# Editing a nanobody against a DUF503 protein

The target is a DUF503 domain-containing protein from the Terrabacteria group.

Target sequence: MPAFVGLLTIDLQIPGASTLKQKRSAVKSLRERLVRQFSASVAETDQLDDPRRATLAVACVSGDKKHVEKVLANIEAAACRDRDVIVEGAFAEIL

Starting nanobody, numbered sequentially along the chain: QVQLQESGGGLVQAGGSLRLSCAASGRTISTYTMGWFRQAPGKEREFVTAILPPDDITNYADSVKGRFTISRDNAKNTAYLQMNSLKPEDTAVYYCAGRELDFGRTPEPWPYWGQGTQVTVSS

Here is the predicted structure of the unmutated complex.
Amino acid sequence: MPAFVGLLTIDLQIPGASTLKQKRSAVKSLRERLVRQFSASVAETDQLDDPRRATLAVACVSGDKKHVEKVLANIEAAACRDRDVIVEGAFAEIL
Amino acid sequence: QVQLQESGGGLVQAGGSLRLSCAASGRTISTYTMGWFRQAPGKEREFVTAILPPDDITNYADSVKGRFTISRDNAKNTAYLQMNSLKPEDTAVYYCAGRELDFGRTPEPWPYWGQGTQVTVSS
Repeated sequence: MPAFVGLLTIDLQIPGASTLKQKRSAVKSLRERLVRQFSASVAETDQLDDPRRATLAVACVSGDKKHVEKVLANIEAAACRDRDVIVEGAFAEIL
Repeated sequence: QVQLQESGGGLVQAGGSLRLSCAASGRTISTYTMGWFRQAPGKEREFVTAILPPDDITNYADSVKGRFTISRDNAKNTAYLQMNSLKPEDTAVYYCAGRELDFGRTPEPWPYWGQGTQVTVSS
């Protein structure tokens, strides 16, 4: 069966953060929740020195392309429900 | 491709309300994430809100939360921004934006944009 890899990029604002430490706490909490809930690989990949912004990269794999698409959509929705971040944009690719 | 056209901007007194519309053509928007951005003179364009299909989950910038509401009417192929309790700092050109849920070839967060509509809030 073929393997499909999905990559989702999420642009975040962290309005409650005024220091890098506060931002990293909010981002770490979200990242860990996404990893746990979706069994996805998640990393902060841009905006590392901005205390109010973050970019997350999220990857998942499945033998079913529709499943990858559904999981990535659900991950974006979960990020949108997080109380500490604002999702300002997202896009996804199937590799 | 989808074409987006905003309408409903204008001059309004502080405390007032406006409703912006974003009419889409070329494609139906039922599977699109629709969003609103704004840009004040001399400032960078900023995120205002988005509505995500299919559950229509909404996401708002802190500065507008509780005052602005995004919605969509798939039958009219139109997204809306209801703006209440307007403040002078809400003065900006407002842009409608869209992206497909479909994982296509355009690796950017918002590939589709309208031309903008001016909102001016007087004190």

Every structure and outcome here is a computed prediction, with no binding experiment behind it.

## L52V/P107L/P109G/W110A

What happens when the nanobody takes L52V in CDR2 and P107L/P109G/W110A in CDR3? The design scores far below the start, which remains the incumbent.

Originally, binder Leu52 rests against the target's helical Glu76 and Cys80. The binder's prolines lie on a target strand, Pro107 against Phe91 and Pro109 against Gly89 and Phe91, while Trp110 hydrogen-bonds to the target's Glu88 backbone. The variant has no reliable docked structure. Smaller side chains and a looser loop may both contribute.

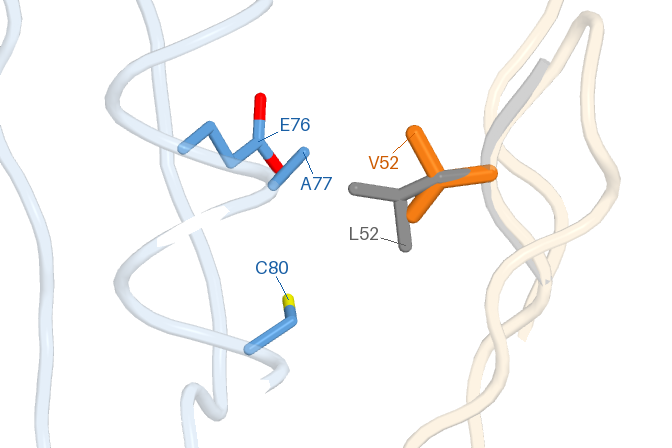
L52V near target Glu76, Ala77 and Cys80, overlaid on the earlier pose, with the old side chain gray, the new one orange and target residues blue. Each close-up shows one of several predicted models, with close polar atoms joined by dashes; only those that persist from model to model count as bonds in the text.

## P107K

How does P107K, a lysine in CDR3, fare alone? It is expected to enhance affinity and becomes the incumbent.

Lys107 keeps proline's contact with target Phe91 and adds a salt bridge to target Glu93. Lysine plausibly suits this strand because its hydrocarbon stem can lie against the ring while its charged tip reaches the acid. Nearby, binder Leu101 gains contact with Phe91, and binder Gly104 forms a backbone-to-backbone hydrogen bond with target Ala92.

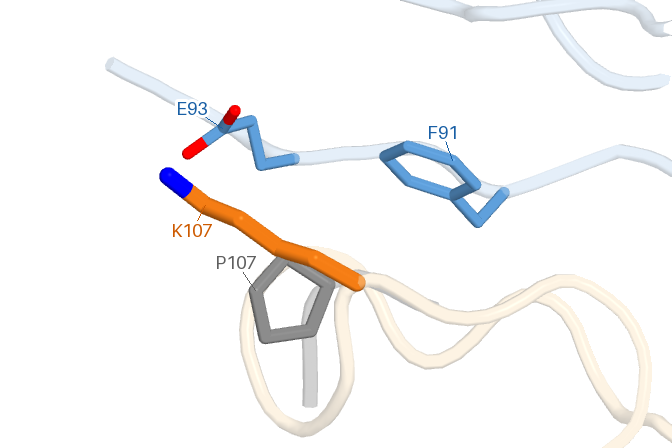
P107K beside target Phe91 and Glu93.

## N59F/G104Y/T106F/E108W

What do the aromatic edits N59F/G104Y/T106F/E108W bring? The calculation strongly disfavors them.

In the incumbent, CDR2's Asn59 hydrogen-bonds to the backbone of target Val87, which a phenylalanine side chain cannot do. In CDR3, Gly104 bonds to the target's Ala92 backbone, while Thr106 and Glu108 only graze target Phe91. No dependable pose emerges, perhaps because the rings crowd the strands.

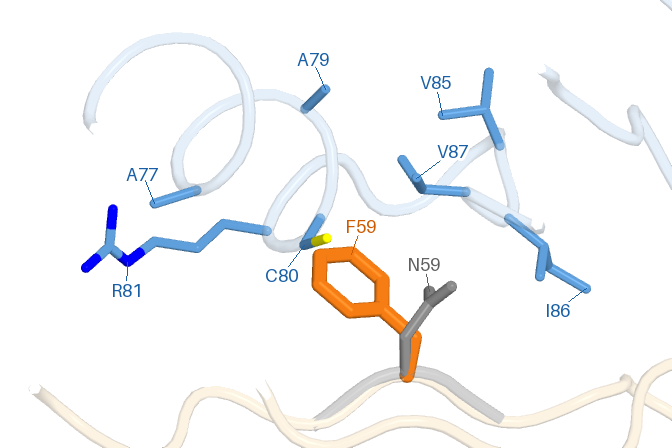
N59F overlaid on the earlier pose, near target Cys80, Ile86 and Val87.

## K107R

Does it matter which base occupies position 107, as K107R asks? The design scores about level with the incumbent, so lysine stays.

Arginine reproduces both the packing against target Phe91 and the salt bridge to target Glu93, although binder Phe103 loses a contact with Glu93. Either long, positive side chain seems to serve.

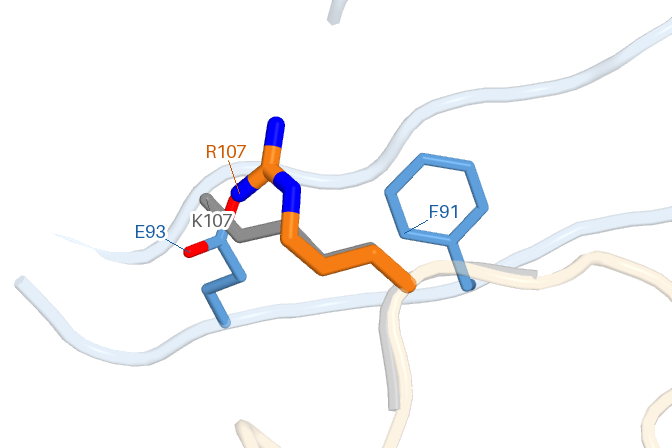
K107R beside target Phe91 and Glu93.

## D56G/I57V/K107R/E108D

And if K107R comes with D56G/I57V in CDR2 and E108D in CDR3? This design scores above the incumbent and replaces it.

Binder position 56 has no lasting target contact either way, and position 108 still only brushes target Phe91. The smaller Val57 keeps target Arg81 but gives up Ala77, which binder Leu52 picks up. Arg107 keeps lysine's partners. Since K107R alone is neutral, the other edits probably contribute, but the contacts do not reveal how.

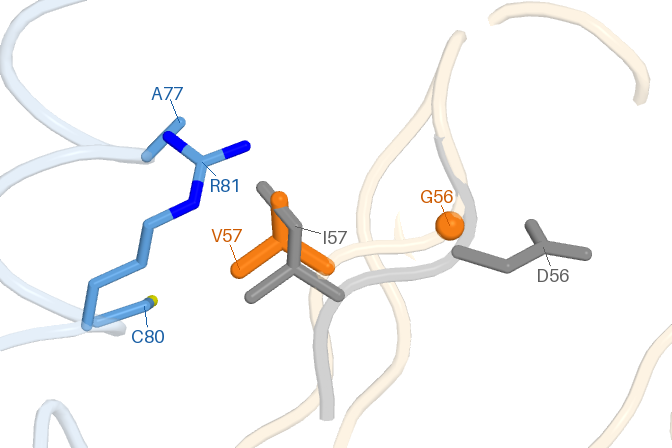
I57V and D56G near target Ala77, Cys80 and Arg81.

## T33R/L52V/G104N/P109N

Where does T33R in CDR1 lead when joined by L52V/G104N/P109N? The set is expected to reduce affinity sharply.

Unlike the threonine it replaces, binder Arg33 engages the target, forming a salt bridge with Glu76 and a hydrogen bond to the Ala90 backbone. But CDR3's Arg99 already serves those partners, and it now loses its own salt bridge, suggesting competition. Binder Val52 loses target Ala77, Asn104 lacks glycine's bond to target Ala92, and Asn109 trades packing on target Phe91 for a hydrogen bond to target Asp11. New contacts can come at the expense of old ones.

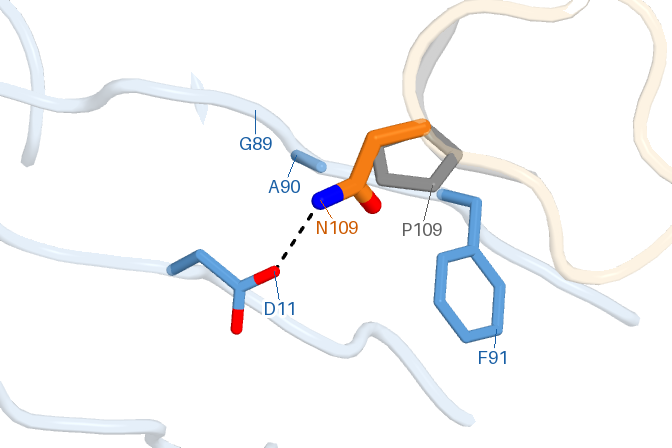
P109N among target Asp11, Gly89, Ala90 and Phe91.

## N59S/L101N/G104D/T106S

What follows from N59S in CDR2 with L101N/G104D/T106S in CDR3? The calculation favors this design, making it the incumbent.

Ser59 preserves the hydrogen bond to the target's Val87 backbone while shedding asparagine's packing, and binder framework residue Asp62 gains contact with target Ile86. Asn101 gives up leucine's contacts with target Ala73 and Phe91, Asp104 loses the backbone bond to target Ala92, and Ser106 sits clear of the target. These mostly lost contacts do not explain the gain, and no single edit can claim it.

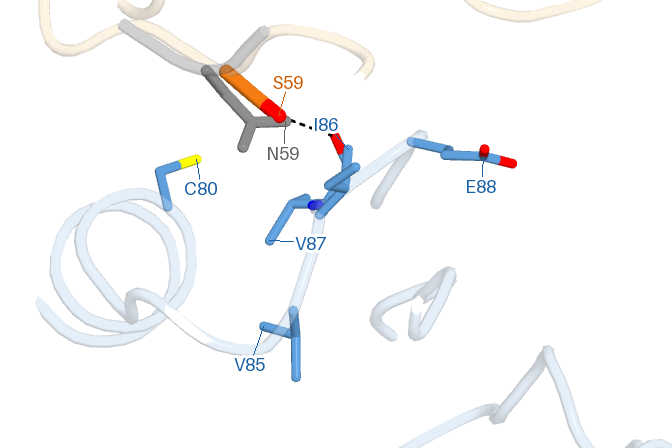
N59S near target Cys80, Ile86 and Val87.

## R99W

How does the interface respond to R99W in CDR3? It scores far below the incumbent, with no trustworthy pose.

Binder Arg99 links a target helix and strand, forming a salt bridge with Glu76 while packing against Ala90 and hydrogen-bonding to its backbone. Tryptophan is uncharged and rigid, so it probably cannot do both jobs. As a lone edit, it gives direct evidence that this position matters.

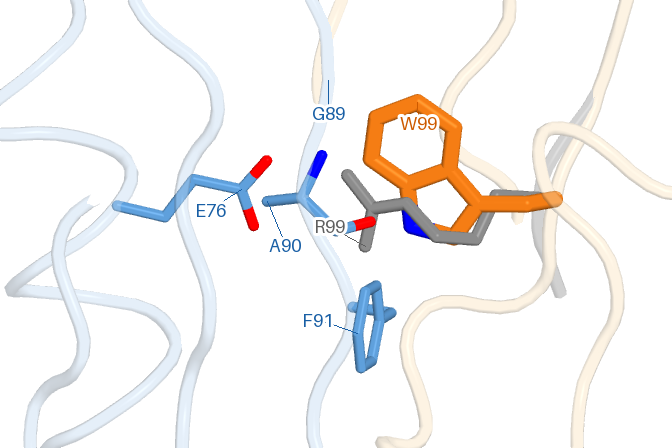
R99W overlaid on the earlier pose, near target Glu76 and Ala90.

## R99G/F103L/D104E/D108H

What about R99G/F103L/D104E/D108H, all within CDR3? A large drop in affinity is predicted, and the binder is not placed reliably.

Glycine removes the side chain that pairs with target Glu76. Binder Phe103 normally nestles among target Glu69, Leu72, Ala92 and Ile94, a largely nonpolar patch that leucine may fill less well. Binder Asp104 and Asp108 are peripheral, so the first two edits are the likelier causes.

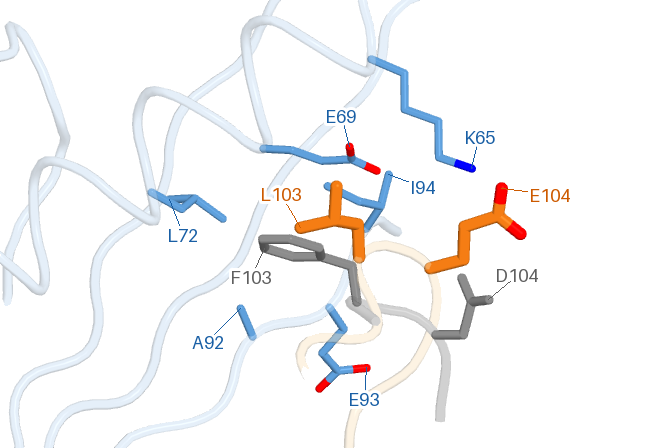
F103L and D104E overlaid on the earlier pose, near target Glu69, Leu72, Ala92 and Ile94.

## L52M/S59K/F103V/R107N

How does L52M/S59K in CDR2 combine with F103V/R107N in CDR3? The result is heavily disfavored by the calculation and lacks a credible pose.

Methionine is more flexible than the leucine lying on the target helix, and lysine is much longer than the serine bonded to target Val87. Valine offers less surface to the patch around target Leu72, and asparagine cannot form a salt bridge with target Glu93. Any of these could matter.

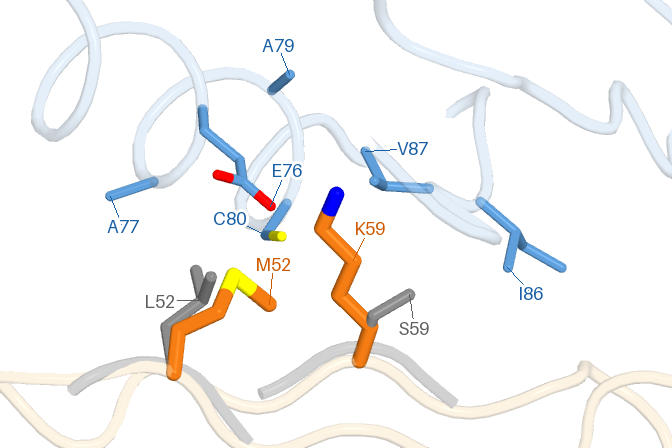
S59K and L52M overlaid on the earlier pose, near target Glu76, Cys80 and Val87.

## V57I/S59N/N101L/R107P

What if V57I/S59N/N101L/R107P restores four starting residues? The design scores well below the incumbent, by a large margin.

Binder Ile57 contacts target Ala77 and Arg81 as valine now does, Asn59 keeps the bond to target Val87, and Leu101 only skims the helix. Pro107 still meets target Phe91 but loses Glu93, and binder Asp62 loses target Ile86. The missing salt bridge is a likely contributor, given the result of P107K.

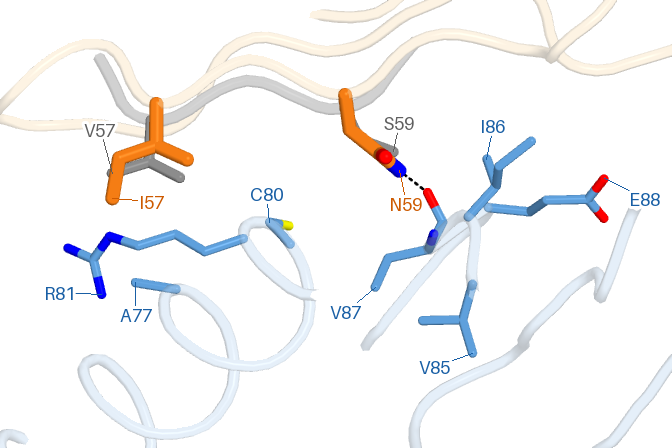
V57I and S59N near target Ala77, Arg81 and Val87.

## L52V/R99K/F103L/R107E

What comes of L52V/R99K/F103L with the charge reversal R107E? Affinity is expected to fall steeply, and no convincing complex is found.

Binder Lys99 stays positive but lacks the broad hydrogen-bonding head with which arginine reaches target Glu76 and Ala90. Glu107 would face target Glu93 with a like charge. Both hydrophobic residues shrink as well, so the cost cannot be apportioned.

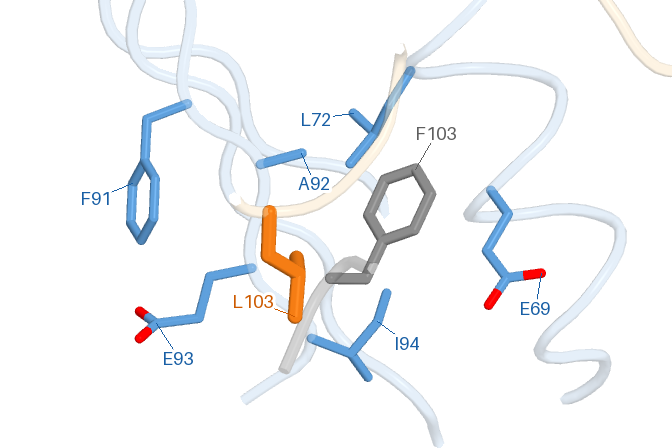
F103L among target Glu69, Leu72, Ala92 and Ile94.

## D55L

What does the single CDR2 edit D55L do? The calculation strongly disfavors it and settles on no firm pose.

Binder Asp55 makes only glancing contact with target Arg81, too little to explain the result. Its negative charge may complement that arginine at a distance, or it may help shape the loop.

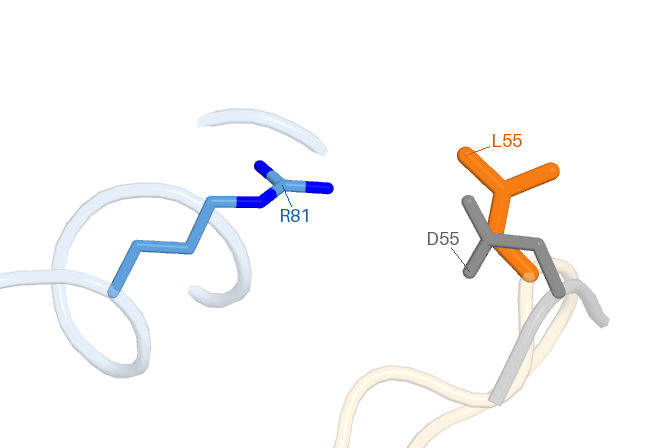
D55L overlaid on the earlier pose, beside target Arg81.

## L52H/V57Y/R107P/W110Y

How do L52H/V57Y in CDR2 and R107P/W110Y in CDR3 fare together? They score far below the incumbent, leaving the pose uncertain.

Polar rings replace the aliphatic binder residues lying against target Ala77, Cys80 and Arg81, and may fit that helix poorly. Proline removes the charge facing target Glu93. Tyrosine may not reproduce Trp110's bond to the target's Glu88 backbone or its packing against target Gly89.

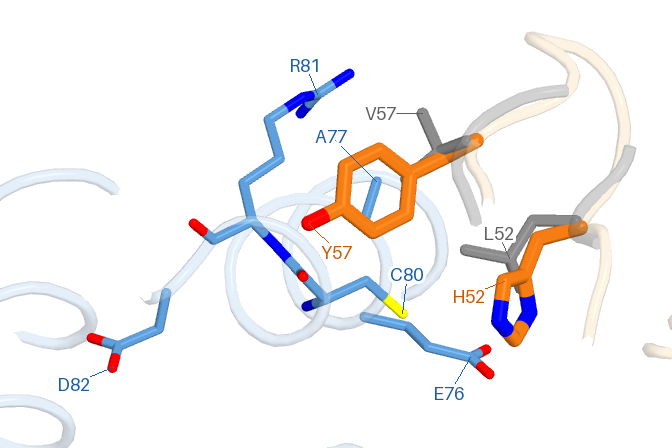
L52H and V57Y overlaid on the earlier pose, near target Ala77, Cys80 and Arg81.

## V57I/S59N/S106T/R107P

Does a different set of reversions, V57I/S59N/S106T/R107P, change the picture? It too is expected to reduce affinity greatly.

Binder Asn59 regains packing against target Cys80, Ile86 and Val87, Ile57 matches valine's contacts, and Thr106 grazes target Phe91. Yet the salt bridge to target Glu93 and binder Asp62's contact with Ile86 disappear again. The extra packing apparently does not compensate.

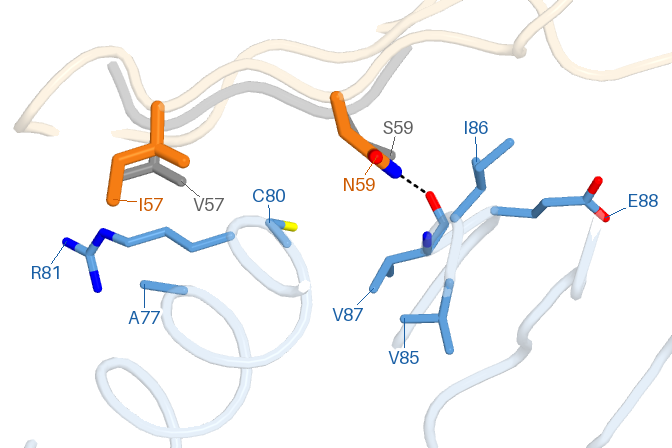
S59N and V57I near target Cys80, Arg81, Ile86 and Val87.

## S59P

What is the effect of S59P in CDR2? The design scores below the incumbent, which stays.

Proline has no hydrogen-bond donor, and the bond to the target's Val87 backbone vanishes. Binder Pro59 and Val57 both gain contact with target Cys80, while binder Asp62 loses target Ile86. This suggests that the hydrogen bond is worth more than the added packing.

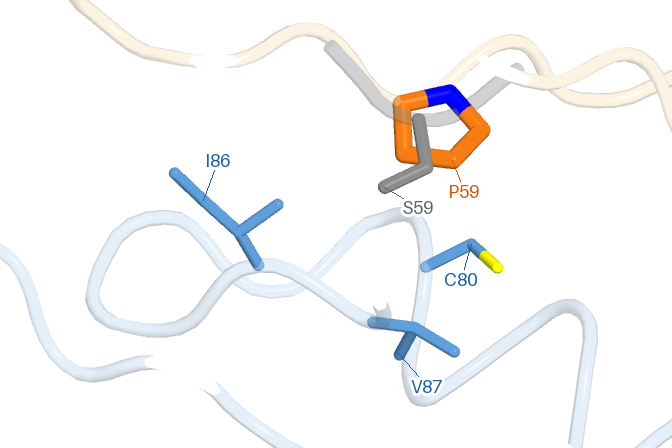
S59P near target Cys80, Ile86 and Val87.

## What this target wants

The best design carries D56G/I57V/N59S/L101N/G104D/T106S/P107R/E108D. It scores far above the start, and its interface is predicted with confidence.

Final sequence: QVQLQESGGGLVQAGGSLRLSCAASGRTISTYTMGWFRQAPGKEREFVTAILPPDGVTSYADSVKGRFTISRDNAKNTAYLQMNSLKPEDTAVYYCAGRENDFDRSRDPWPYWGQGTQVTVSS

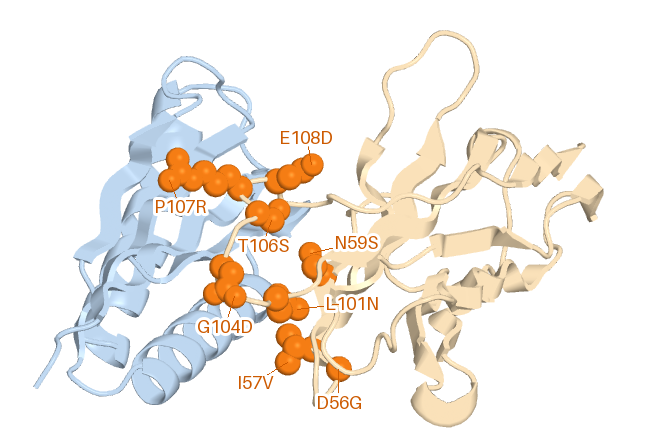
The final complex, with the target pale blue, the binder pale orange and side chains that differ from the start as orange spheres.

The predictions favor a binder that spans the target's helix and neighboring strands while pairing with their acids. That means arginine at binder position 99 for target Glu76 and Ala90, and lysine or arginine at 107 for target Phe91 and Glu93. Position 59 does best with a small hydrogen-bond donor facing the target's Val87 backbone.

The favored designs also keep aliphatic binder residues at 52 and 57 against the helix, Phe103 in the patch around target Leu72 and Ile94, and Pro109 and Trp110 along the strand, although these positions are only edited in groups. The binder's framework residues Phe47 and Asp62 add packing around target Ile86.

The calculations argue against tryptophan at binder position 99, proline at 59 or 107, and leucine in place of Asp55. With less certainty, they also discourage shrinking Phe103, adding several bulky rings at once, or introducing a second arginine that competes for target Glu76.